User: How does a small protein grip a surface where exposed aromatic rings sit among charged side chains? The target is a Barstar family protein from Gammaproteobacteria, and the design is a 76-residue minibinder.

Target sequence: MDDPQQTWDDYYSRIKTRKVDEATMLWENMLKAGVSSETVFAMDFTHFCDLPEKLKELGKQLSENYELEFSHVDDKGYQFLSGTTRPYGNELSQVDFIGWVEFMCDVAQSYSCVFSSFTIESPELGLIWSNKDVESEKG

Starting design: QSARSKLSAEELKALREMLDEIFDKYPENSPDAFSEEFLEDLADFHRAFRKYSGFEPDKPANYNPLSPGGLRAKKL

In silico complex, binder last:
């Protein structure tokens, strides 16, 4: 019944479900804070992997559209890849934002990496939202 | 189903149980959902699964190329 591919796909599916739920909750908070169809956002993200060569391959794809930075490989062999849209930003609908989060999950899976965190900022409003802070924003 | 798998059925079951325990320990929207402990547990599972499975996961044929470079970008 179970095979390794199904377990691996389920692992990523469960991560993706969490990321999408977090993004949905953030968007609700962003609407309450006054974002509109004209609001321009900067976005940041982080991926990680236990195999630096896989993360490097992921970075080659993402470098076409993002400025990237690799962390030091830690003493357990893990490395992080951080990326940003800055100095540029985009107007986004909710569908665009959720689609972007889904893309980050999918592209990480394509290289056996993990999409860890994301941040969206409106420099105009001076506000930042992060998936790491969803629970703290609700108090 | 994949000829690349090196895991026994018993080992695969144990890894699946480990995965389930991680997500049960860190419920969605809890204070610990993105704690360092959760990320460490995920990383441990990720490494264990890769080390013992020996498989190369399929790359998705489709991805959403939506990126700031693919939308009308504006300088901040």
């Amino acid at each position: 019944m179970d095979d390794p591919q199904q377990t691996w796909d389920d692992y990523y599916s469960r991560i993706k479900t969490r990321k999408v739920d977090e993004a949905t909750m953030l968007w609700e908070n962003m609407l309450k804070a006054g974002v509109s169809s004209e609001t321009v956002f900067a976005m940041d993200f982080t991926h990680f992997c236990d195999l630096p060569e896989k993360l490097k391959e992921l970075g080659k794809q993402l470098s076409e559209n993002y400025e990237l930075e690799f962390s030091h490989v830690d003493d357990k062999g893990y490395q992080f890849l951080s990326g940003t849209t800055r100095p540029y930003g985009n107007e986004l609908s909710q569908v665009d934002f959720i689609g972007w989060v889904e893309f980050m999950c999918d592209v990480a899976q394509s290289y056996s990496c993990v999409f860890s965190s994301f941040t969206i900022e409106s420099p105009e409003l001076g506000l930042i939202w992060s998936n790491k802070d969803v629970e703290s924003e609700k108090g | 189903q994949s000829a690349r798998s090196k895991l026994s059925a018993e080992e695969l079951k144990a890894l699946r149980e480990m995965l389930d325990e991680i997500f049960d320990k860190y419920p969605e929207n809890s204070p610990d959902a993105f704690s360092e402990e959760f990320l460490e547990d995920l990383a441990d599972f990720h490494r264990a699964f890769r080390k013992y499975s020996g498989f190369e996961p399929d790359k998705p044929a489709n991805y959403n190329p939506l990126s700031p470079g693919g939308l009308r970008a504006k300088k901040l």

Model: It has to cover the rings while leaving nearby polar groups a partner or access to water. Here two binder helices meet the target's Trp8, Tyr11, Arg14 and Arg18, while a long tail runs past the target's Phe103 to a strand at Gly89. Every structure and outcome comes from comparing computed complexes, with nothing measured.

User: The first trial pairs F45H with N64K. The binder's Phe45, in its second helix, rests on the target's Tyr11, and its tail residue Asn64 on Phe103. What happens?

Model: The pair is predicted to destabilize the complex. No reliable pose emerges, so the new contacts are unknown. Both mutations put more polar or charged groups beside aromatic rings, and either could be responsible.

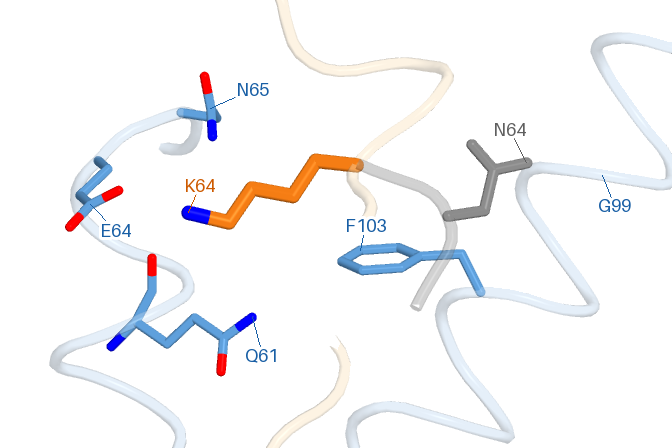
N64K overlaid on the earlier pose near the target's Asn65 and Phe103, with the old side chain gray, the new one orange and target residues blue. Throughout, dashed lines are the polar contacts of just the one model drawn; the discussion ignores those that don't recur across predictions.

User: What about N29G? Asn29, in the loop between the binder's helices, has no lasting target contact.

Model: It comes out ahead in the prediction and becomes the best design so far. Gly29 makes no steady contact either, so the interface doesn't explain the gain. Glycine may let the loop bend more comfortably.

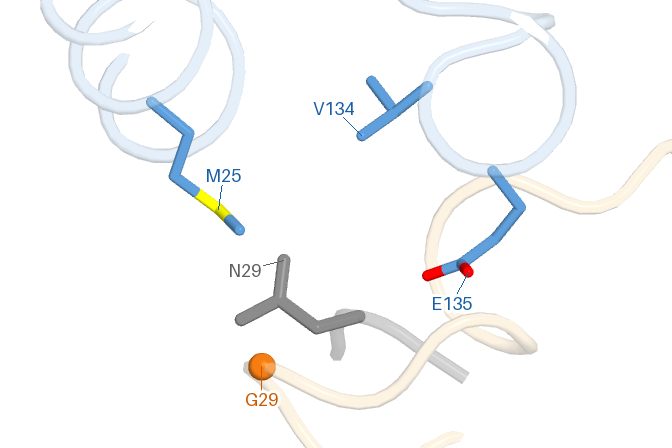
N29G with the target's Met25, Val134 and Glu135.

User: Then come A3Q and H46F. The binder's Ala3 is free of the target. His46, in its second helix, contacts the target's Trp8, Tyr11 and Val114, and hydrogen-bonds to Tyr11 and the Ser112 backbone.

Model: This is a predicted loss. Gln3 stays free, while Phe46 also reaches the target's Tyr12 and Asp50 but makes neither hydrogen bond. The pocket probably wants a polar partner, though H46F isn't tested alone.

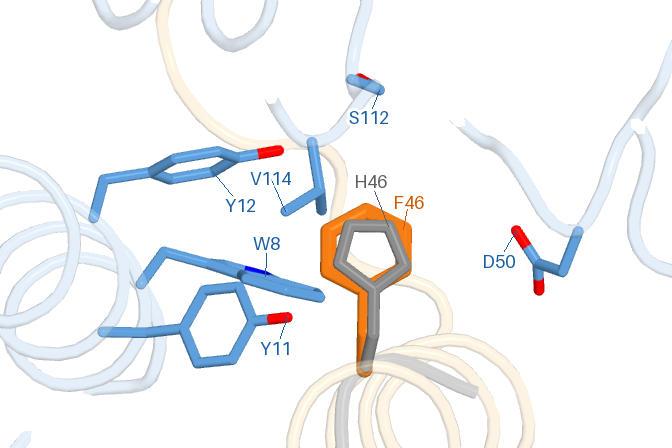
H46F among the target's Trp8, Tyr11, Tyr12 and Ser112.

User: And A73G? Ala73, in the binder's short strand, just grazes the target's Tyr88, Gly89 and Asn90.

Model: The prediction is essentially unchanged, so Ala73 stays. Glycine grazes the same residues, suggesting that the methyl group adds little.

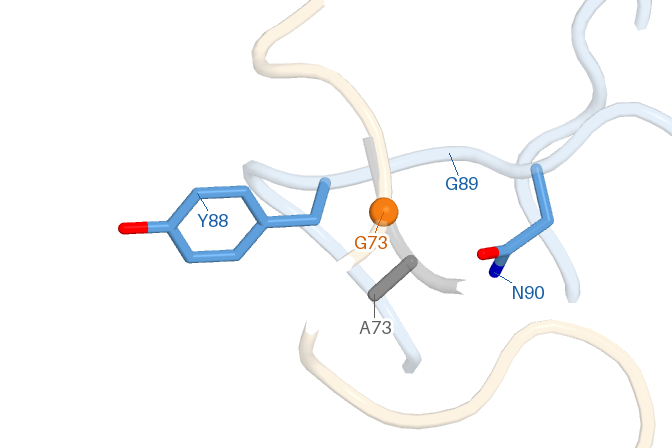
A73G beside the target's Tyr88, Gly89 and Asn90.

User: How do Y26A and Y63Q fare? Both are in binder loops, where Tyr26 makes a backbone hydrogen bond to the target's Arg18 and Tyr63 leans on Gln61.

Model: They come out behind in the prediction. Ala26 keeps the backbone bond, but Gln63 only brushes the target's Phe103, and the binder's Arg16 loses its salt bridge to Asp2. Either ring might help hold its loop in shape.

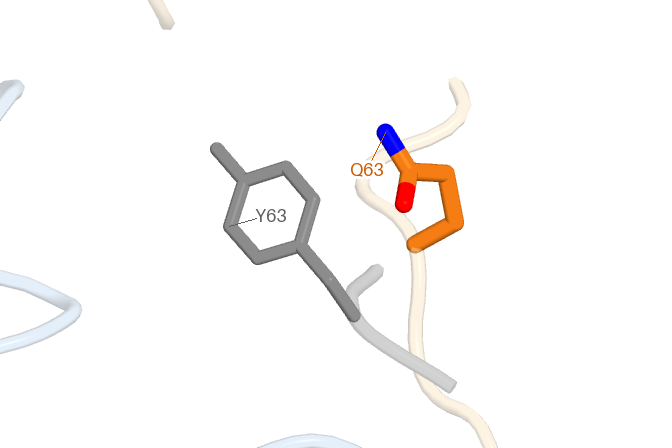
Y63Q, with the old binder overlaid on the new pose and no target residue close enough to draw.

User: What does L76W do? The binder's terminal Leu76 lies against the target's Ala42, Pro87, Tyr88 and Gly89, with a backbone hydrogen bond to Pro87.

Model: It makes no appreciable predicted difference and isn't kept. Tryptophan preserves that bond and reaches the target's Val40, Phe41 and Pro123 while leaving Tyr88. There seems to be room for bulk but no reward for it.

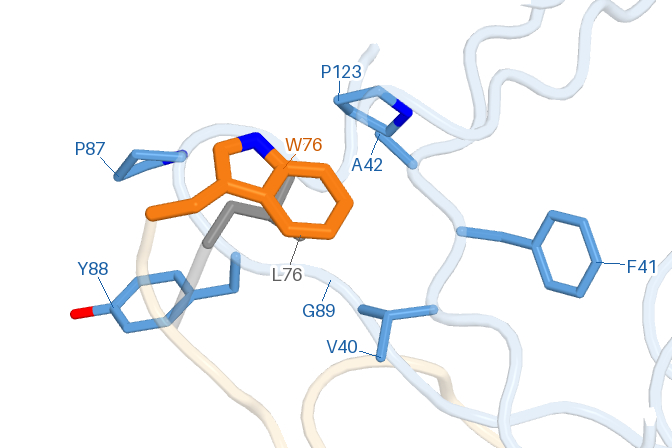
L76W with the target's Val40, Phe41, Pro87 and Pro123.

User: Consider L42F with F49L, both in the binder's second helix. Leu42 touches the target's Ile15, and Phe49 covers Pro4, Thr7 and Trp8.

Model: They are predicted to destabilize the complex severely. Phe42 meets the target's Tyr11, Leu49 no longer reaches Pro4, and the pose shifts, breaking the binder's backbone hydrogen bonds to Arg18. Swapping large and small side chains preserves the greasy character but probably spoils the fit.

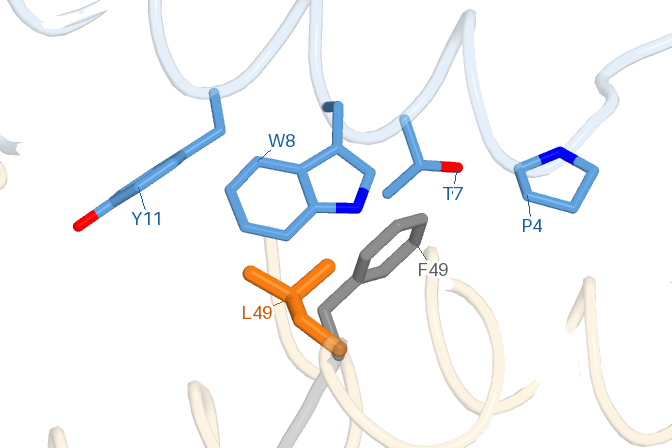
F49L against the target's Pro4, Thr7, Trp8 and Tyr11.

User: What about P68K, where the binder's tail proline sits on the target's Trp100?

Model: The prediction comes out about level, and proline stays. Lys68 finds no steady partner, but the binder's Lys59 and Ala61 gain backbone hydrogen bonds to the target's Ser110 and Gln61. The tail may compensate by settling differently.

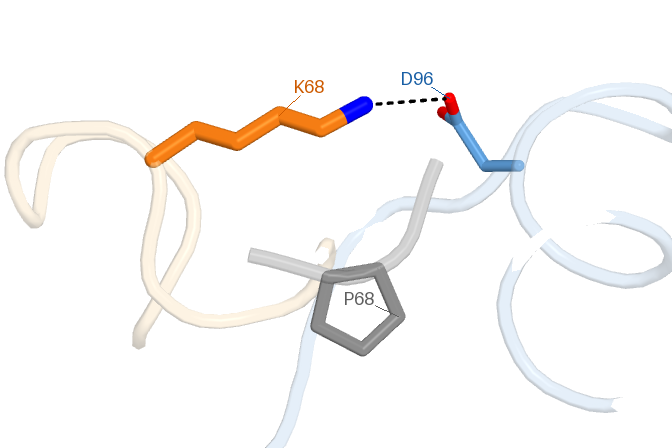
P68K near the target's Asp96, with the old binder overlaid on the new pose.

User: Take N62S with L76Q. In the binder's tail, Asn62 has no stable contact, while Leu76 holds the target's patch around Pro87.

Model: There is no clear predicted change, so neither is adopted. Ser62 skims the target's Gln61, Asp106 and Ser110, and Gln76 loses its hold. Together with L76W, this suggests that the terminal side chain matters little.

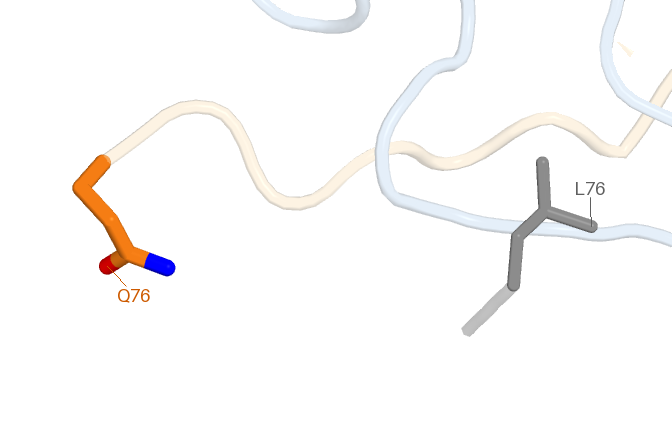
L76Q, with the old binder overlaid on the new pose and no target residue within drawing range.

User: How about E28I with H46Q? The binder's loop residue Glu28 touches the target's Arg18 and sits close to the negative Asp21. His46 hydrogen-bonds to the target's Tyr11 and Ser112 backbone.

Model: The pair is predicted to stabilize the complex, and both join N29G in the best design so far. Ile28 stays against the target's Arg18 without the like-charge repulsion. Gln46 keeps histidine's hydrogen bonds and adds one to Tyr12, plausibly because its flexible amide can both donate and accept. Either mutation could supply the gain.

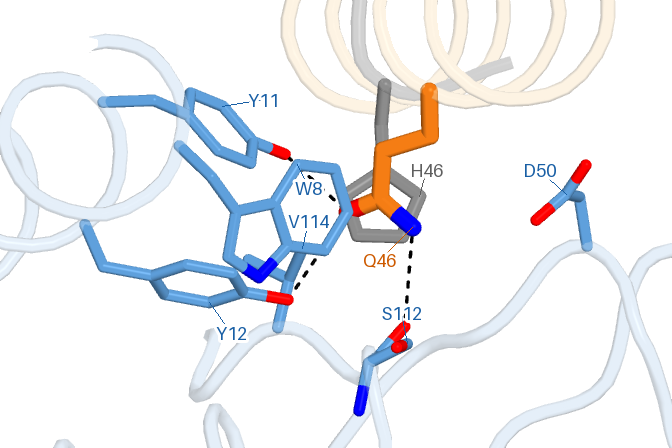
H46Q among the target's Trp8, Tyr11, Tyr12 and Ser112.

User: What happens with F34N and A73G? The binder's loop residue Phe34 lies on the target's Glu22, Asn131 and Lys132, and Ala73 lightly touches the strand around Gly89.

Model: The prediction hardly moves, and neither is kept. Gly73 remains peripheral, while Asn34 hydrogen-bonds to the target's Lys19, Glu22 and Asn131 backbone. On this polar patch, the new bonds may simply offset the lost packing.

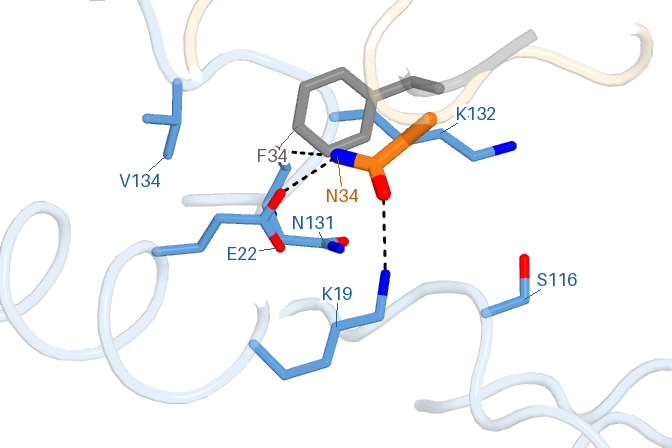
F34N with the target's Lys19, Glu22, Asn131 and Lys132.

User: And K6A? Lys6, near the binder's N-terminus, has no steady target partner.

Model: It is neutral in the prediction, so lysine remains. Alanine has no partner either, as expected for a position that probably faces water.

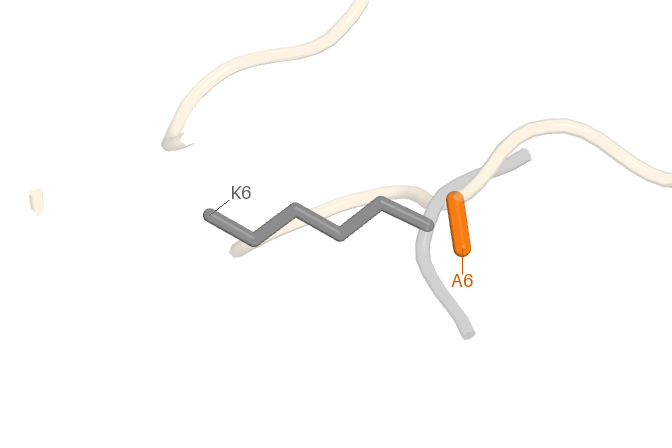
K6A, with no target residue near enough to draw.

User: Now F23A with L39N. Phe23, in the binder's first helix, contacts the target's Tyr11, Arg14, Ile15 and Arg18, with a backbone hydrogen bond to Arg18. Leu39, in the second, touches Phe48, Phe80 and Ser116.

Model: This is a predicted gain, and both enter the best design so far. Ala23 has no steady contact, and Asn39 keeps only the target's Phe48. However, the binder's Leu7 gains a backbone hydrogen bond with the target's Asp2, and both Leu7 and Leu15 settle on Thr7. Removing bulk may let the first helix seat differently.

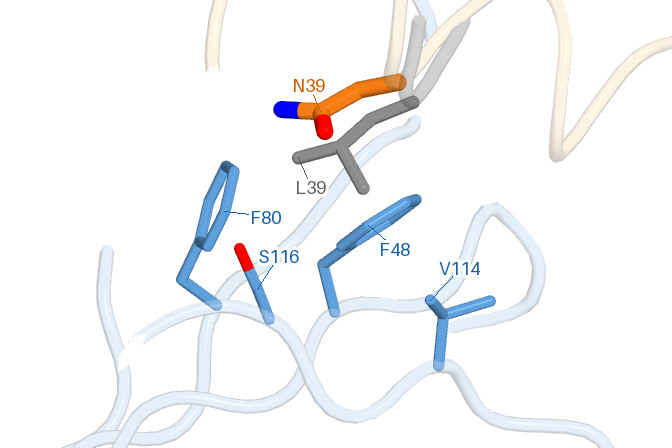
L39N beside the target's Phe48, Phe80 and Ser116.

User: What do L15N and S30F do? The binder's Leu15 sits on the target's Thr7, and its loop residue Ser30 barely reaches Ser136.

Model: They fall far behind in the prediction. Phe30 meets the target's Glu137, but Asn15 lets go of Thr7, and the binder's Leu7 loses its hold on Asp2 and Thr7. A polar residue at 15 may unseat that end of the binder, though S30F could contribute.

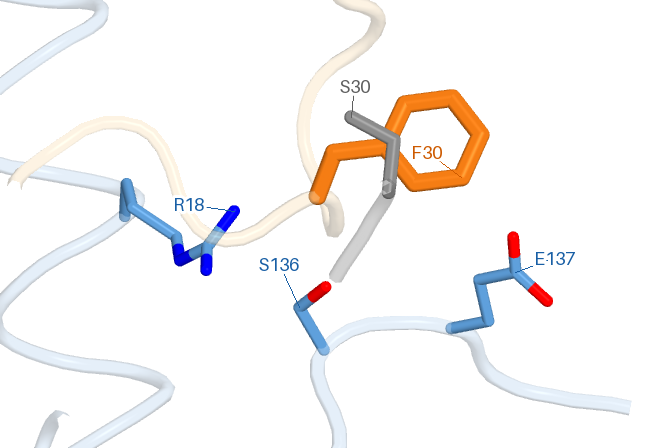
S30F near the target's Arg18, Ser136 and Glu137, with the old binder overlaid on the new pose.

User: What about A23F alone, restoring the ring where the binder's Ala23 has no regular contact?

Model: The reversal is predicted to destabilize the complex. Phe23 regains the target's Arg14 and Ile15, but the binder's Leu7 and Leu15 leave Thr7, and the backbone bond to Asp2 disappears. This isolates a preference for alanine in this design, probably because the ring obstructs that seating.

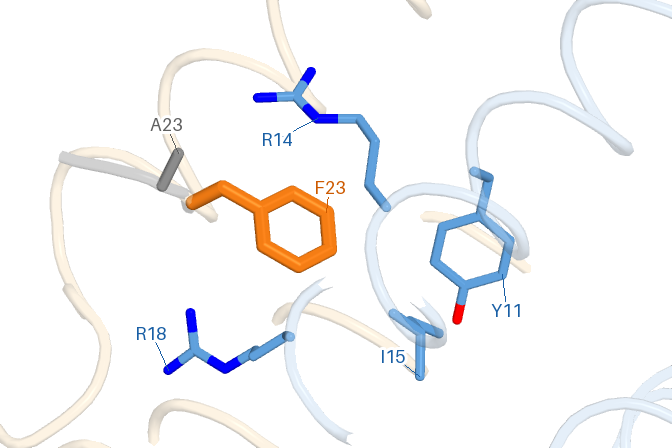
A23F with the target's Tyr11, Arg14, Ile15 and Arg18.

User: Take L19E with Y63A. Leu19, in the binder's first helix, lies on the target's Tyr11 and Arg14, while Tyr63 now just brushes Phe103.

Model: The result is a predicted loss. Ala63 still brushes the target's Phe103. Glu19 forms a salt bridge with Arg14 but leaves Tyr11, and the binder's Asp20 loses its own bridge to Arg14. The new charge may merely displace an existing partner, although Y63A could also cost something.

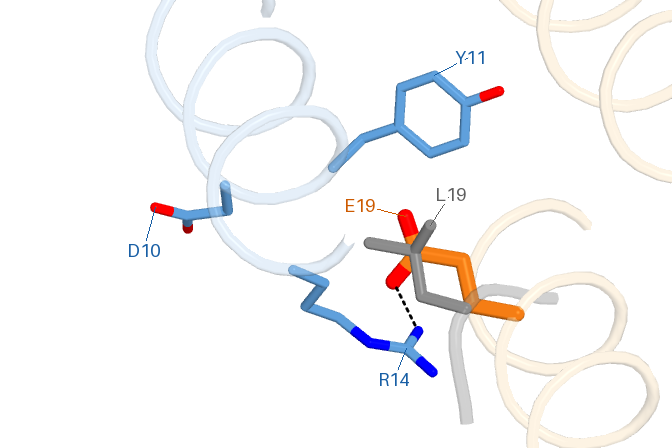
L19E beside the target's Asp10, Tyr11 and Arg14.

User: And Y63A with A73G? The binder's Tyr63 grazes the target's Phe103, and Ala73 grazes Gly89 and Asn90.

Model: They come out behind in the prediction. Gly73 stays marginal, Ala63 loses contact, and the binder's Pro60, Asn62 and Leu66 slip off the target's Gln109, Asp106 and Asn90, respectively. Since A73G alone is neutral in an earlier design, Y63A is the likelier cause, perhaps because the ring organizes the tail.

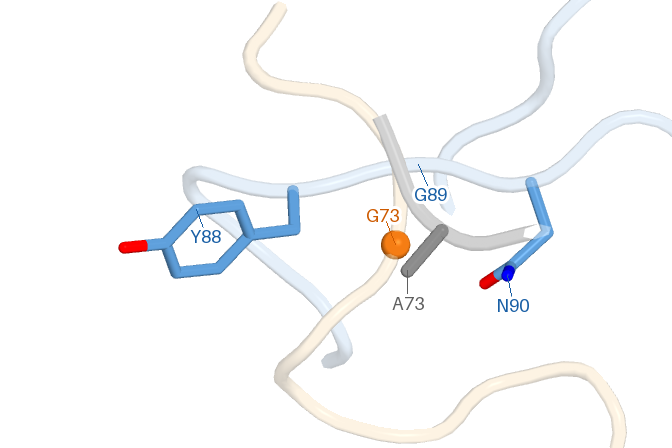
A73G next to the target's Tyr88, Gly89 and Asn90.

User: How does L19E fare with F55V? The binder's Leu19 covers the target's Tyr11 and Arg14, and Phe55, just past its second helix, covers Pro4 and Gln5.

Model: The predicted loss is large. Glu19 bridges to the target's Arg14 while still touching Tyr11, and Val55 contacts Pro4 and Trp8, but the binder's Leu7 comes away from Asp2, Pro4 and Thr7. Charge beside the tyrosine ring and a smaller side chain over Pro4 may both hurt.

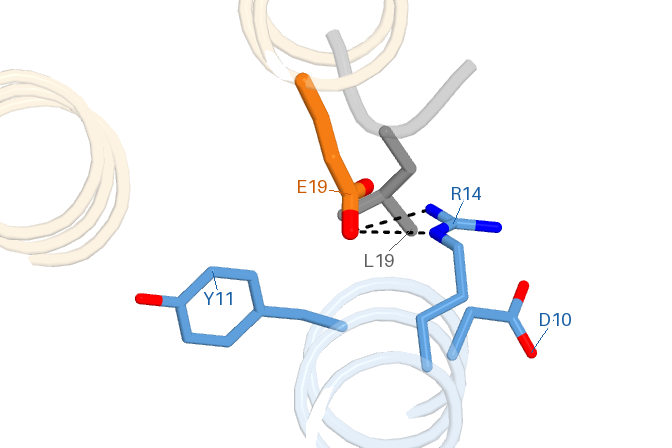
L19E with the target's Asp10, Tyr11 and Arg14.

User: Which design is best overall, and what does this target want?

Model: It carries F23A, E28I, N29G, L39N and H46Q, and comes out far ahead of the start in the prediction, with a confidently modelled interface.

Final design: QSARSKLSAEELKALREMLDEIADKYPIGSPDAFSEEFNEDLADFQRAFRKYSGFEPDKPANYNPLSPGGLRAKKL

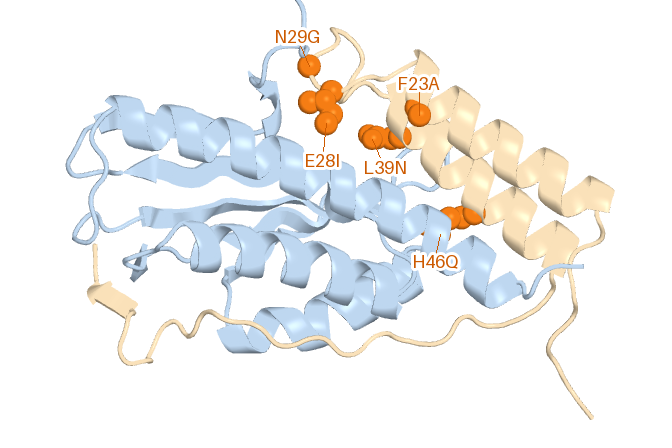
The whole final complex, with the target pale blue, the binder pale orange and side chains that differ from the start as orange spheres.

The predictions favor well-fitted hydrophobic cover for the target's Pro4, Thr7, Trp8 and Tyr11, supplied by the binder's Leu7, Leu15, Leu19, Leu42, Phe45, Phe49 and Phe55. Within that patch, they favor a polar residue at binder position 46, with glutamine bonding to the target's Tyr11 and Tyr12. Around it, the modelled salt bridges pair the binder's Asp20 with the target's Arg14, Glu40 with Lys76, and Arg47 and Arg50 with Asp50.

Elsewhere on the binder, the predictions favor alanine at 23, glycine at 29, an uncharged residue at 28 and tyrosine at 63, while positions 6, 34, 68, 73 and 76 appear tolerant. They argue against bulk at 23, polar replacements at 15, 19 or 45, losing hydrogen bonding at 46, and swapping sizes at 42 and 49. Apart from those at 23 and 29, these preferences rest on paired mutations or modelled contacts and are less certain.